Reading side-chain edits in a minibinder against an IS200-like transposase protein

The target is a transposase IS200-like domain-containing protein.

Target sequence: MQHTIKITMPQTLCHLLIHCVFHKKVSAPTIRDIDQRRLNIFIKDTCENYGCSCIIANGPGDHLHLLTTLSPEISLSTFIKEIKRLSSRFLKECDSIYYHNFYWQSGYAGFSVSRKFKKSVYQYIITQKEHHQKRSTYSELEALLRNAGIDSDHHYWK

Starting minibinder sequence: GESPFAYLDKFSESHLIMVLMLLQIAKAVLTPEQFKELFQALGGSEEARKPRGFFRVFAKQLKKLSGDEAEVDLDPDVADDQ

This is the structural model for those sequences.
Amino acid sequence: MQHTIKITMPQTLCHLLIHCVFHKKVSAPTIRDIDQRRLNIFIKDTCENYGCSCIIANGPGDHLHLLTTLSPEISLSTFIKEIKRLSSRFLKECDSIYYHNFYWQSGYAGFSVSRKFKKSVYQYIITQKEHHQKRSTYSELEALLRNAGIDSDHHYWK
Amino acid sequence: GESPFAYLDKFSESHLIMVLMLLQIAKAVLTPEQFKELFQALGGSEEARKPRGFFRVFAKQLKKLSGDEAEVDLDPDVADDQ
Repeated sequence: MQHTIKITMPQTLCHLLIHCVFHKKVSAPTIRDIDQRRLNIFIKDTCENYGCSCIIANGPGDHLHLLTTLSPEISLSTFIKEIKRLSSRFLKECDSIYYHNFYWQSGYAGFSVSRKFKKSVYQYIITQKEHHQKRSTYSELEALLRNAGIDSDHHYWK
Repeated sequence: GESPFAYLDKFSESHLIMVLMLLQIAKAVLTPEQFKELFQALGGSEEARKPRGFFRVFAKQLKKLSGDEAEVDLDPDVADDQ
């Protein structure tokens, strides 16, 4: 039995965008606002080096959203591993003291993005900073977790 | 009286973070009715009581409800200094 549930869409990968998300390790320092724009640009450039056309990379500091095409020459898992490796190094080069213990958490989620949802996904990604400034969004997520029996705490909401 | 999600207490912190991110994305993509259906499926599924099963049920339900495909990879990544 596979460790992951991979729903591959070989034909749709050639015609559709992919939304990927991955999160820092809980213990890792949060990506500072002053570094976030440079990181987003770095990730976009890195995608292009792998033949992937990145529409947007953005995040609120504890996780990263990526909306991009995926080159048929690289698997999604390999692509995300490379983005994580290079972006972690980039952050450490920005400030080796602050980011000394920066690491991404293992794992990622990837979603196909149909033409119908492209604008909604883009707007969701571009407004990530605004989402983290609005407590009602996080209050709703905390309610979901509380109803599930998970303590709401700051480990998950940064 | 335990919630149908009490099993999440046994998930590792890294798995819980992934669960949270998946639910955030599902809420952004699905209608409120679809999200409720997804949530009920996860709470009622015996398979979802383990992390790999959880992610499998999530992906199946997302595809059923929205047609969107999902991939969740929980295998260890090559980190920059593992």

All structures and outcomes here are computed predictions, and none has been measured.

Would D75G hurt how the starting binder sticks to the target? No, it is predicted to have no real effect. Binder D75 sits in a loop and only grazes target G107, and the glycine is just as loosely placed beside target S106 and G107. The binder shifts, bringing its L22 and L23 against target F111 and L144 and letting its Q24 hydrogen-bond to target Y124, with no net benefit. The starting design remains the baseline, the best design so far.

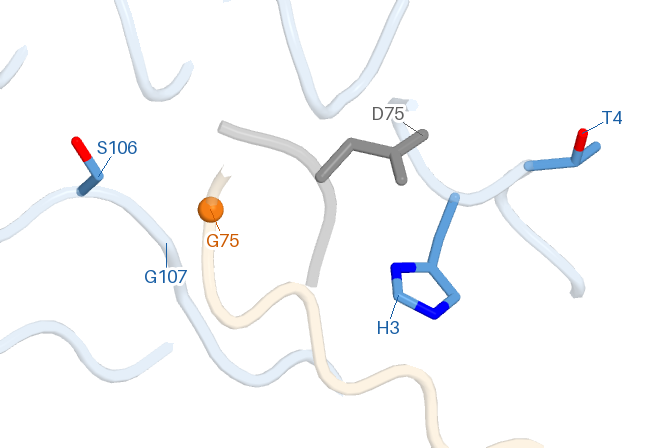
D75G near target H3, T4, S106 and G107, with the old side chain in gray, the new in orange and target residues in blue. These views use one predicted model apiece and draw its polar contacts as dashes; the text follows the consensus of the predictions, so the two can differ.

Is the A28Y+F55M variant predicted to bind the target more strongly? No, it is expected to bind more weakly. Binder A28, in helix 2, rests against target Y124, while binder F55, in helix 4, has no steady target contact. The variant cannot be placed on the target reliably, so its contacts are unknown. Tyrosine may be too bulky for the alanine's space, or methionine may unsettle the binder's fold, but neither edit can be singled out.

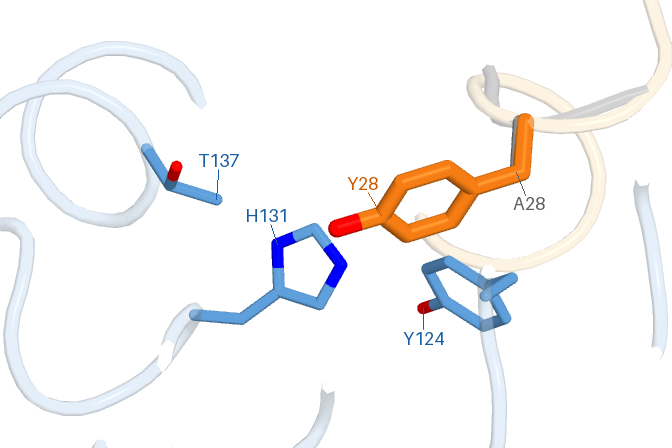
A28Y, with the variant laid onto the earlier design's pose, near target Y124, H131 and T137.

If D68I went into the binder, would the complex be more or less stable? Far more stable, by prediction. The aspartate in this binder loop has no lasting partner, whereas isoleucine lies against target F111 and F117. The pose shifts, and binder S3, L22 and I25 gain contacts with target H154, F111 and H65, respectively. A hydrophobic side chain probably suits the two aromatic rings much better than a charge that prefers water. D68I joins the baseline.

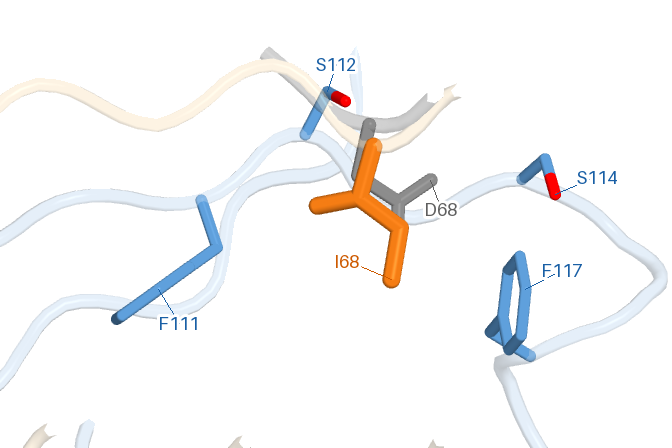
D68I beside target F111, S112, S114 and F117.

Does D9K+V72F favour or disfavour binding? It disfavours binding in the model. In binder helix 1, D9 skims target H154 through W157, and lysine settles against target Y156. On the binder's strand, V72 skims target Y108 and A109, and phenylalanine presses on A109. Meanwhile binder I25, F58 and E71 lose their contacts with target V21, F111 and Y108. Those losses may outweigh the local gains, though either edit could be responsible.

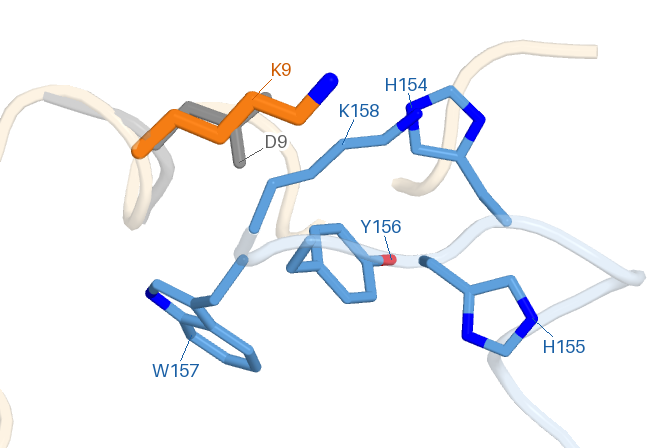
D9K beside target H154, H155, Y156, W157 and K158.

Is A70Q harmful or helpful? Very harmful, the prediction suggests. A70, on the binder's strand, sits against target F111. Glutamine keeps that contact, reaches target F117 and hydrogen-bonds to the backbone of target S112. But the binder moves: although its M18 gains target A109, its E13, I25 and V29 let go of target Y138, H65 and F117. The longer side chain seems to make room for itself at the expense of the wider fit.

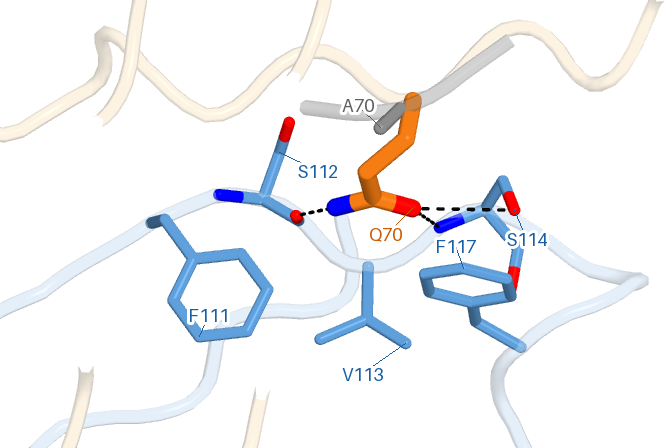
A70Q, with the old binder laid onto the new pose, near target F111, S112, V113, S114 and F117.

Is binding lost with Q82L? No, predicted binding is preserved. At the end of the binder's tail, glutamine only brushes target Y103, while leucine makes fuller contact with the ring. In exchange, binder D80 loses its hydrogen bond to target S88, and binder D81 leaves target R85. The changes plausibly cancel, and the edit is not kept.

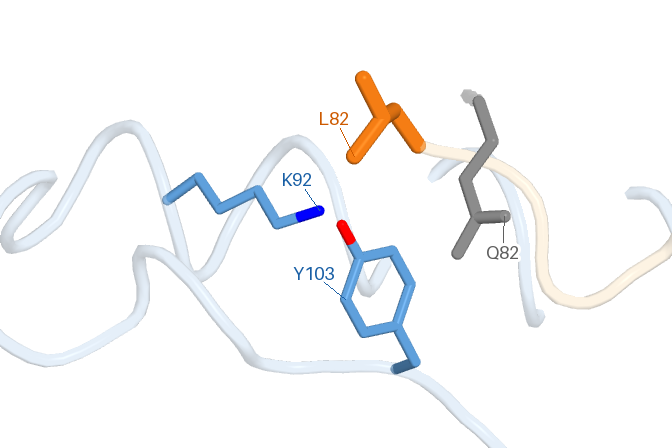
Q82L near target K92 and Y103.

Would S3R weaken the binder's hold? No, it is expected to make little difference. Binder S3, in the opening loop, touches target D151 and H154 and hydrogen-bonds to Y156. Arginine instead lies along target H154 and Y156 and bonds to the backbone of H155. Binder L8 gains target W157, while binder P4 and D81 lose target I150 and R85. One arrangement seems as serviceable as the other, and the baseline stands.

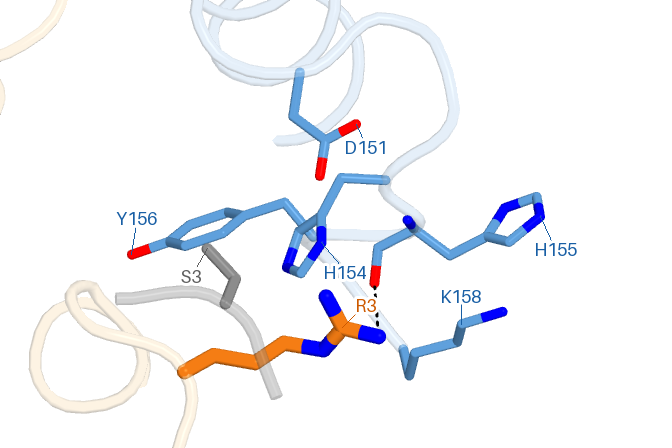
S3R among target D151, H154, H155, Y156 and K158.

Is the E69Q+V72M variant predicted to bind more tightly? No, modelled binding is weaker. At binder loop position 69, glutamine retains the backbone hydrogen bonds to target S112 but loses glutamate's packing against it. Methionine at 72 meets target A109 more fully than valine does. Binder F35 gains target A148, but binder E13, L16 and I25 lose target Y138, W157 and V21. Both variants that enlarge V72 fare worse, hinting at crowding, although neither isolates that edit.

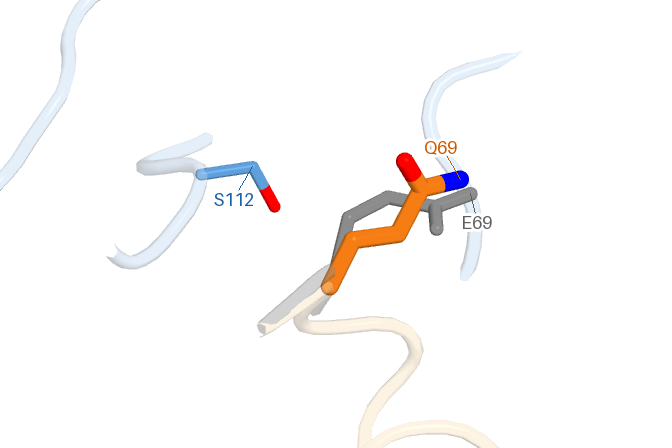
E69Q next to target S112.

With Q24V in the binder, would the complex be more or less stable? Less stable, according to the model. From binder helix 2, Q24 leans on target Y124 and hydrogen-bonds to both Y124 and E140. Valine is shorter, has no polar tip and hardly reaches target Y124, T137, E140 or L144. Binder V29 and I68 also lose target F117, and binder F39 loses target I150. This site appears to reward reach and hydrogen bonding.

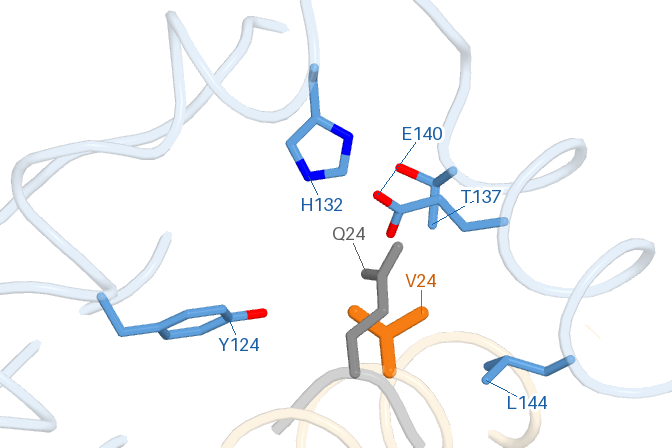
Q24V among target Y124, H132, T137, E140 and L144.

Does A28G work for or against binding? It is predicted to work against it. The binder alanine's methyl group touches target Y124, and glycine leaves no steady contact. Binder S3 and I68 lose target H154 and F117, and the salt bridge from binder D77 to target K84 goes too. The missing methyl is a likely cause, and glycine's flexibility may also loosen helix 2.

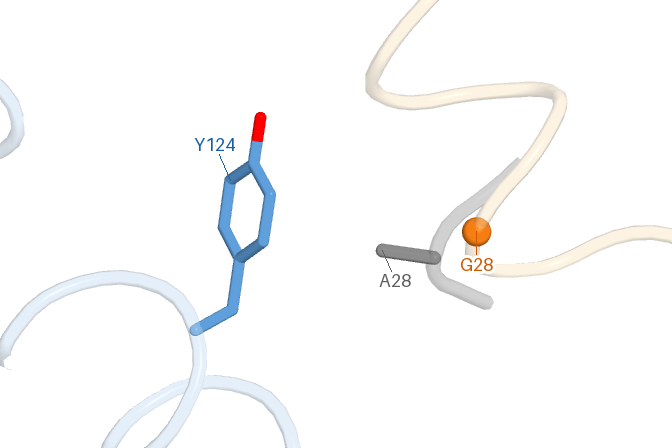
A28G next to target Y124.

Is L8Q+V29I helpful or harmful? Neither, going by the prediction. Binder L8, in helix 1, only brushes target L145 and W157, so glutamine gives up little by having no steady partner. In helix 2, replacing V29 with isoleucine trades target F117 for target V121, another hydrophobic neighbour. Binder S3 and P4 lose links to target H154, Y156 and I150 at no evident net cost. Neither edit is carried forward.

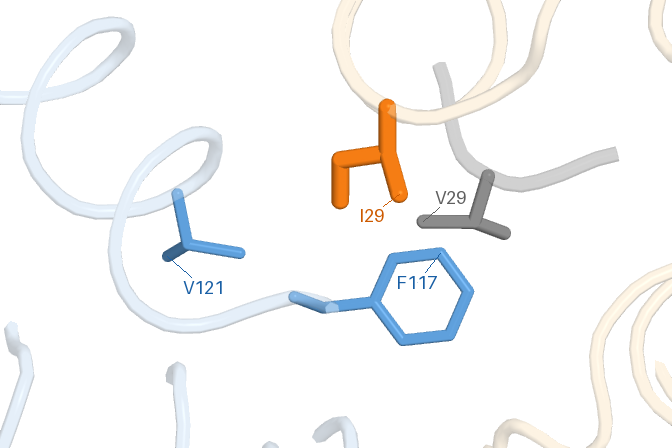
V29I near target F117 and V121.

Is binding lost with E71V? No, predicted binding improves. On the binder's strand, E71 touches and hydrogen-bonds to target Y108, while its backbone pairs with that of target G110. Valine keeps the pairing, and binder D73 now hydrogen-bonds to Y108 instead. Binder F35 and V78 gain target A148 and I80, though binder E13, D77 and D81 lose links to target Y138, K84 and R85. Valine's general preference for strands may steady the backbone pairing. E71V joins D68I in the baseline.

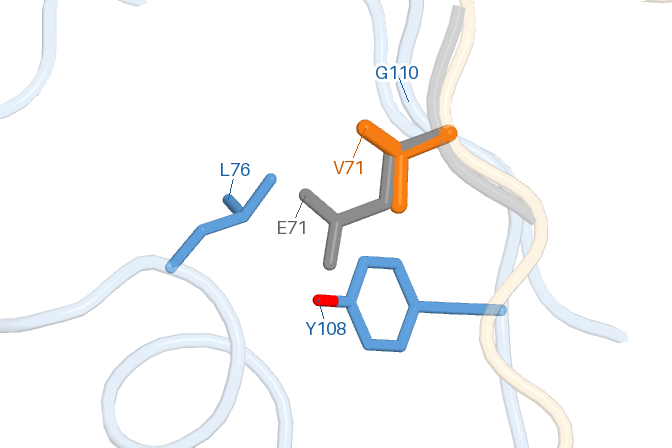
E71V beside target L76, Y108 and G110.

Would A70F hurt how this binder sticks? Yes, it is predicted to hurt badly. Phenylalanine keeps the alanine's contact with target F111 and adds target A109, but binder P4, D73 and V78 lose their links to target I150, Y108 and I80. A polar and an aromatic replacement both do much worse at binder position 70, which points to size as the likely problem.

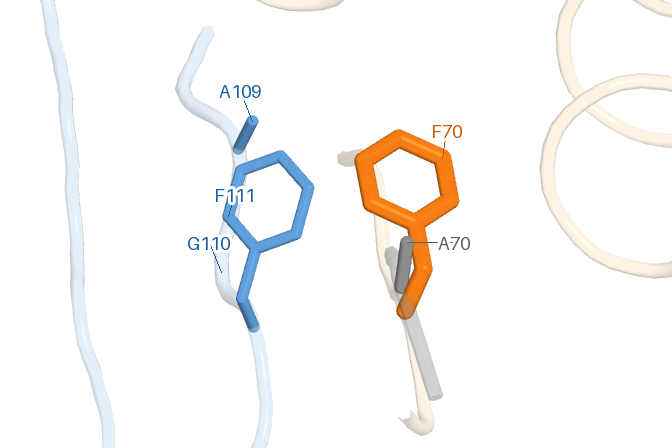
A70F beside target A109, G110 and F111.

On this baseline, is the D75G variant predicted to bind more strongly? No, it appears comparable. Aspartate and glycine alike make only glancing contact with target S106 and G107. Binder D73 loses its hydrogen bond to target Y108, and binder V78 loses its links to target I80 and K84, suggesting that these contacts are dispensable. The baseline keeps D75.

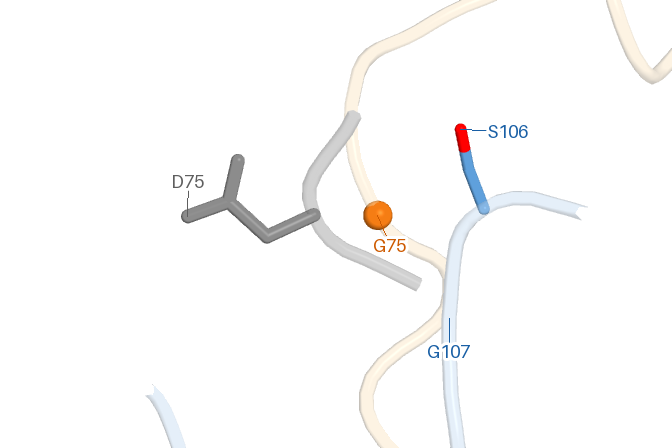
D75G near target S106 and G107.

If D9R+L22V went into the binder, would the complex be more or less stable? More stable, in the model. Binder D9 hydrogen-bonds to target H154 in the baseline. Arginine instead bonds to the backbone of target Y156 and lies against Y156 and W157, aromatic rings that generally suit its flat, positive tip. In helix 2, valine at 22 maintains leucine's contact with target F111. Binder S3 and L8 gain packing with target Y156 and W157, while binder V78 loses hydrogen bonds to target K84 and G107. Neither edit is tested alone, so they share the credit, and both enter the baseline.

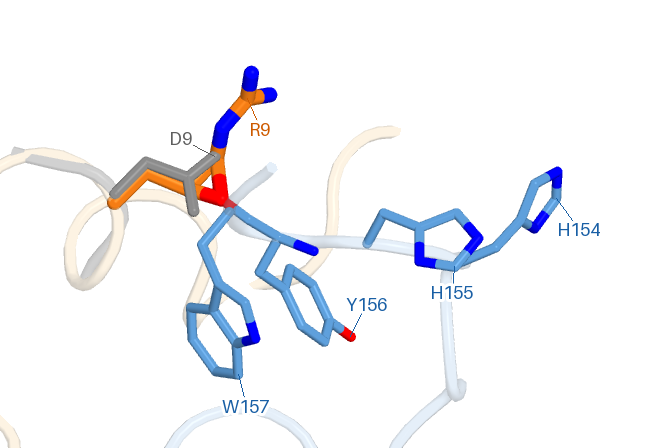
D9R beside target H154, H155, Y156 and W157.

With those edits in place, does D75G favour or disfavour binding? It is predicted to do neither. With or without its side chain, this binder loop residue scarcely meets target S106 and G107, which probably explains why the edit is neutral on each baseline tried. It is not kept.

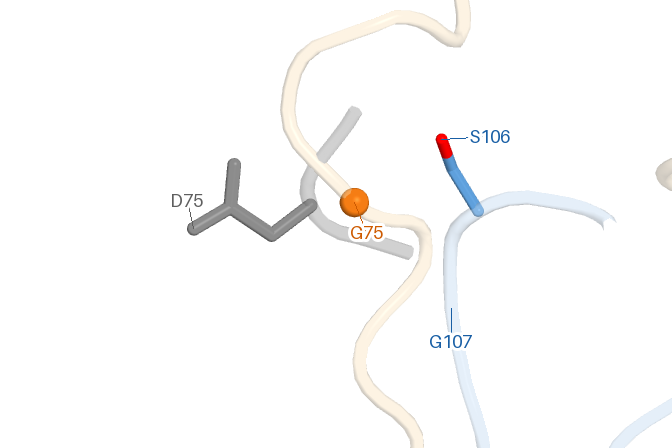
D75G alongside target S106 and G107.

The best design overall carries D9R+L22V+D68I+E71V. It is predicted to bind far better than the starting design, and its interface is modelled with confidence.

Final sequence: GESPFAYLRKFSESHLIMVLMVLQIAKAVLTPEQFKELFQALGGSEEARKPRGFFRVFAKQLKKLSGIEAVVDLDPDVADDQ

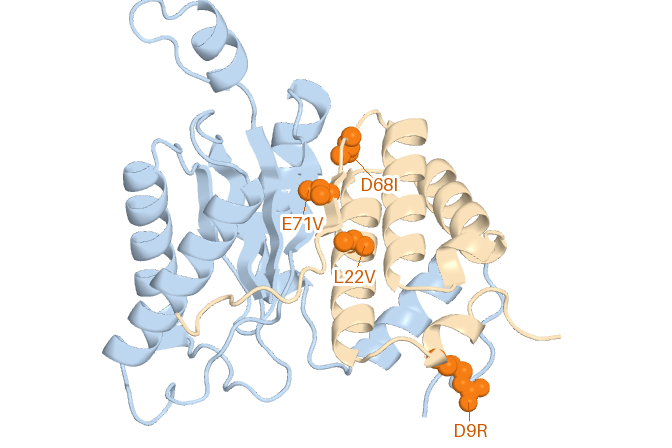
The whole final complex, with the target in pale blue, the binder in pale orange and side chains that differ from the start as orange spheres.

The predictions favour a binder that covers target F111 and F117 with hydrophobic side chains. Binder I68, the clearest single gain, touches both, while binder V22, I25, F58, L62 and A70 surround F111 and V29 meets F117. Helix 2 carries much of the remaining interface, with binder I17 and M21 on target H23 and L16 and L20 on target L141. Near target E140 and Y124, that helix does best with a hydrogen-bonding glutamine at 24 and an alanine at 28. Binder F35 and F39 add aromatic cover for target L144.

The predictions also favour backbone pairing of binder positions 69, 71 and 73 with target S112, G110 and Y108, supported by a small alanine at 70 and a valine at 71. Arginine at binder position 9, tested together with V22, appears to suit target Y156 and W157, while the edits tried at binder positions 3, 75 and 82 matter little. The changes to avoid in the binder are bulk at 70, a return to aspartate at 68, a short nonpolar residue at 24 and glycine at 28, along with, less certainly, larger side chains at 28 and 72.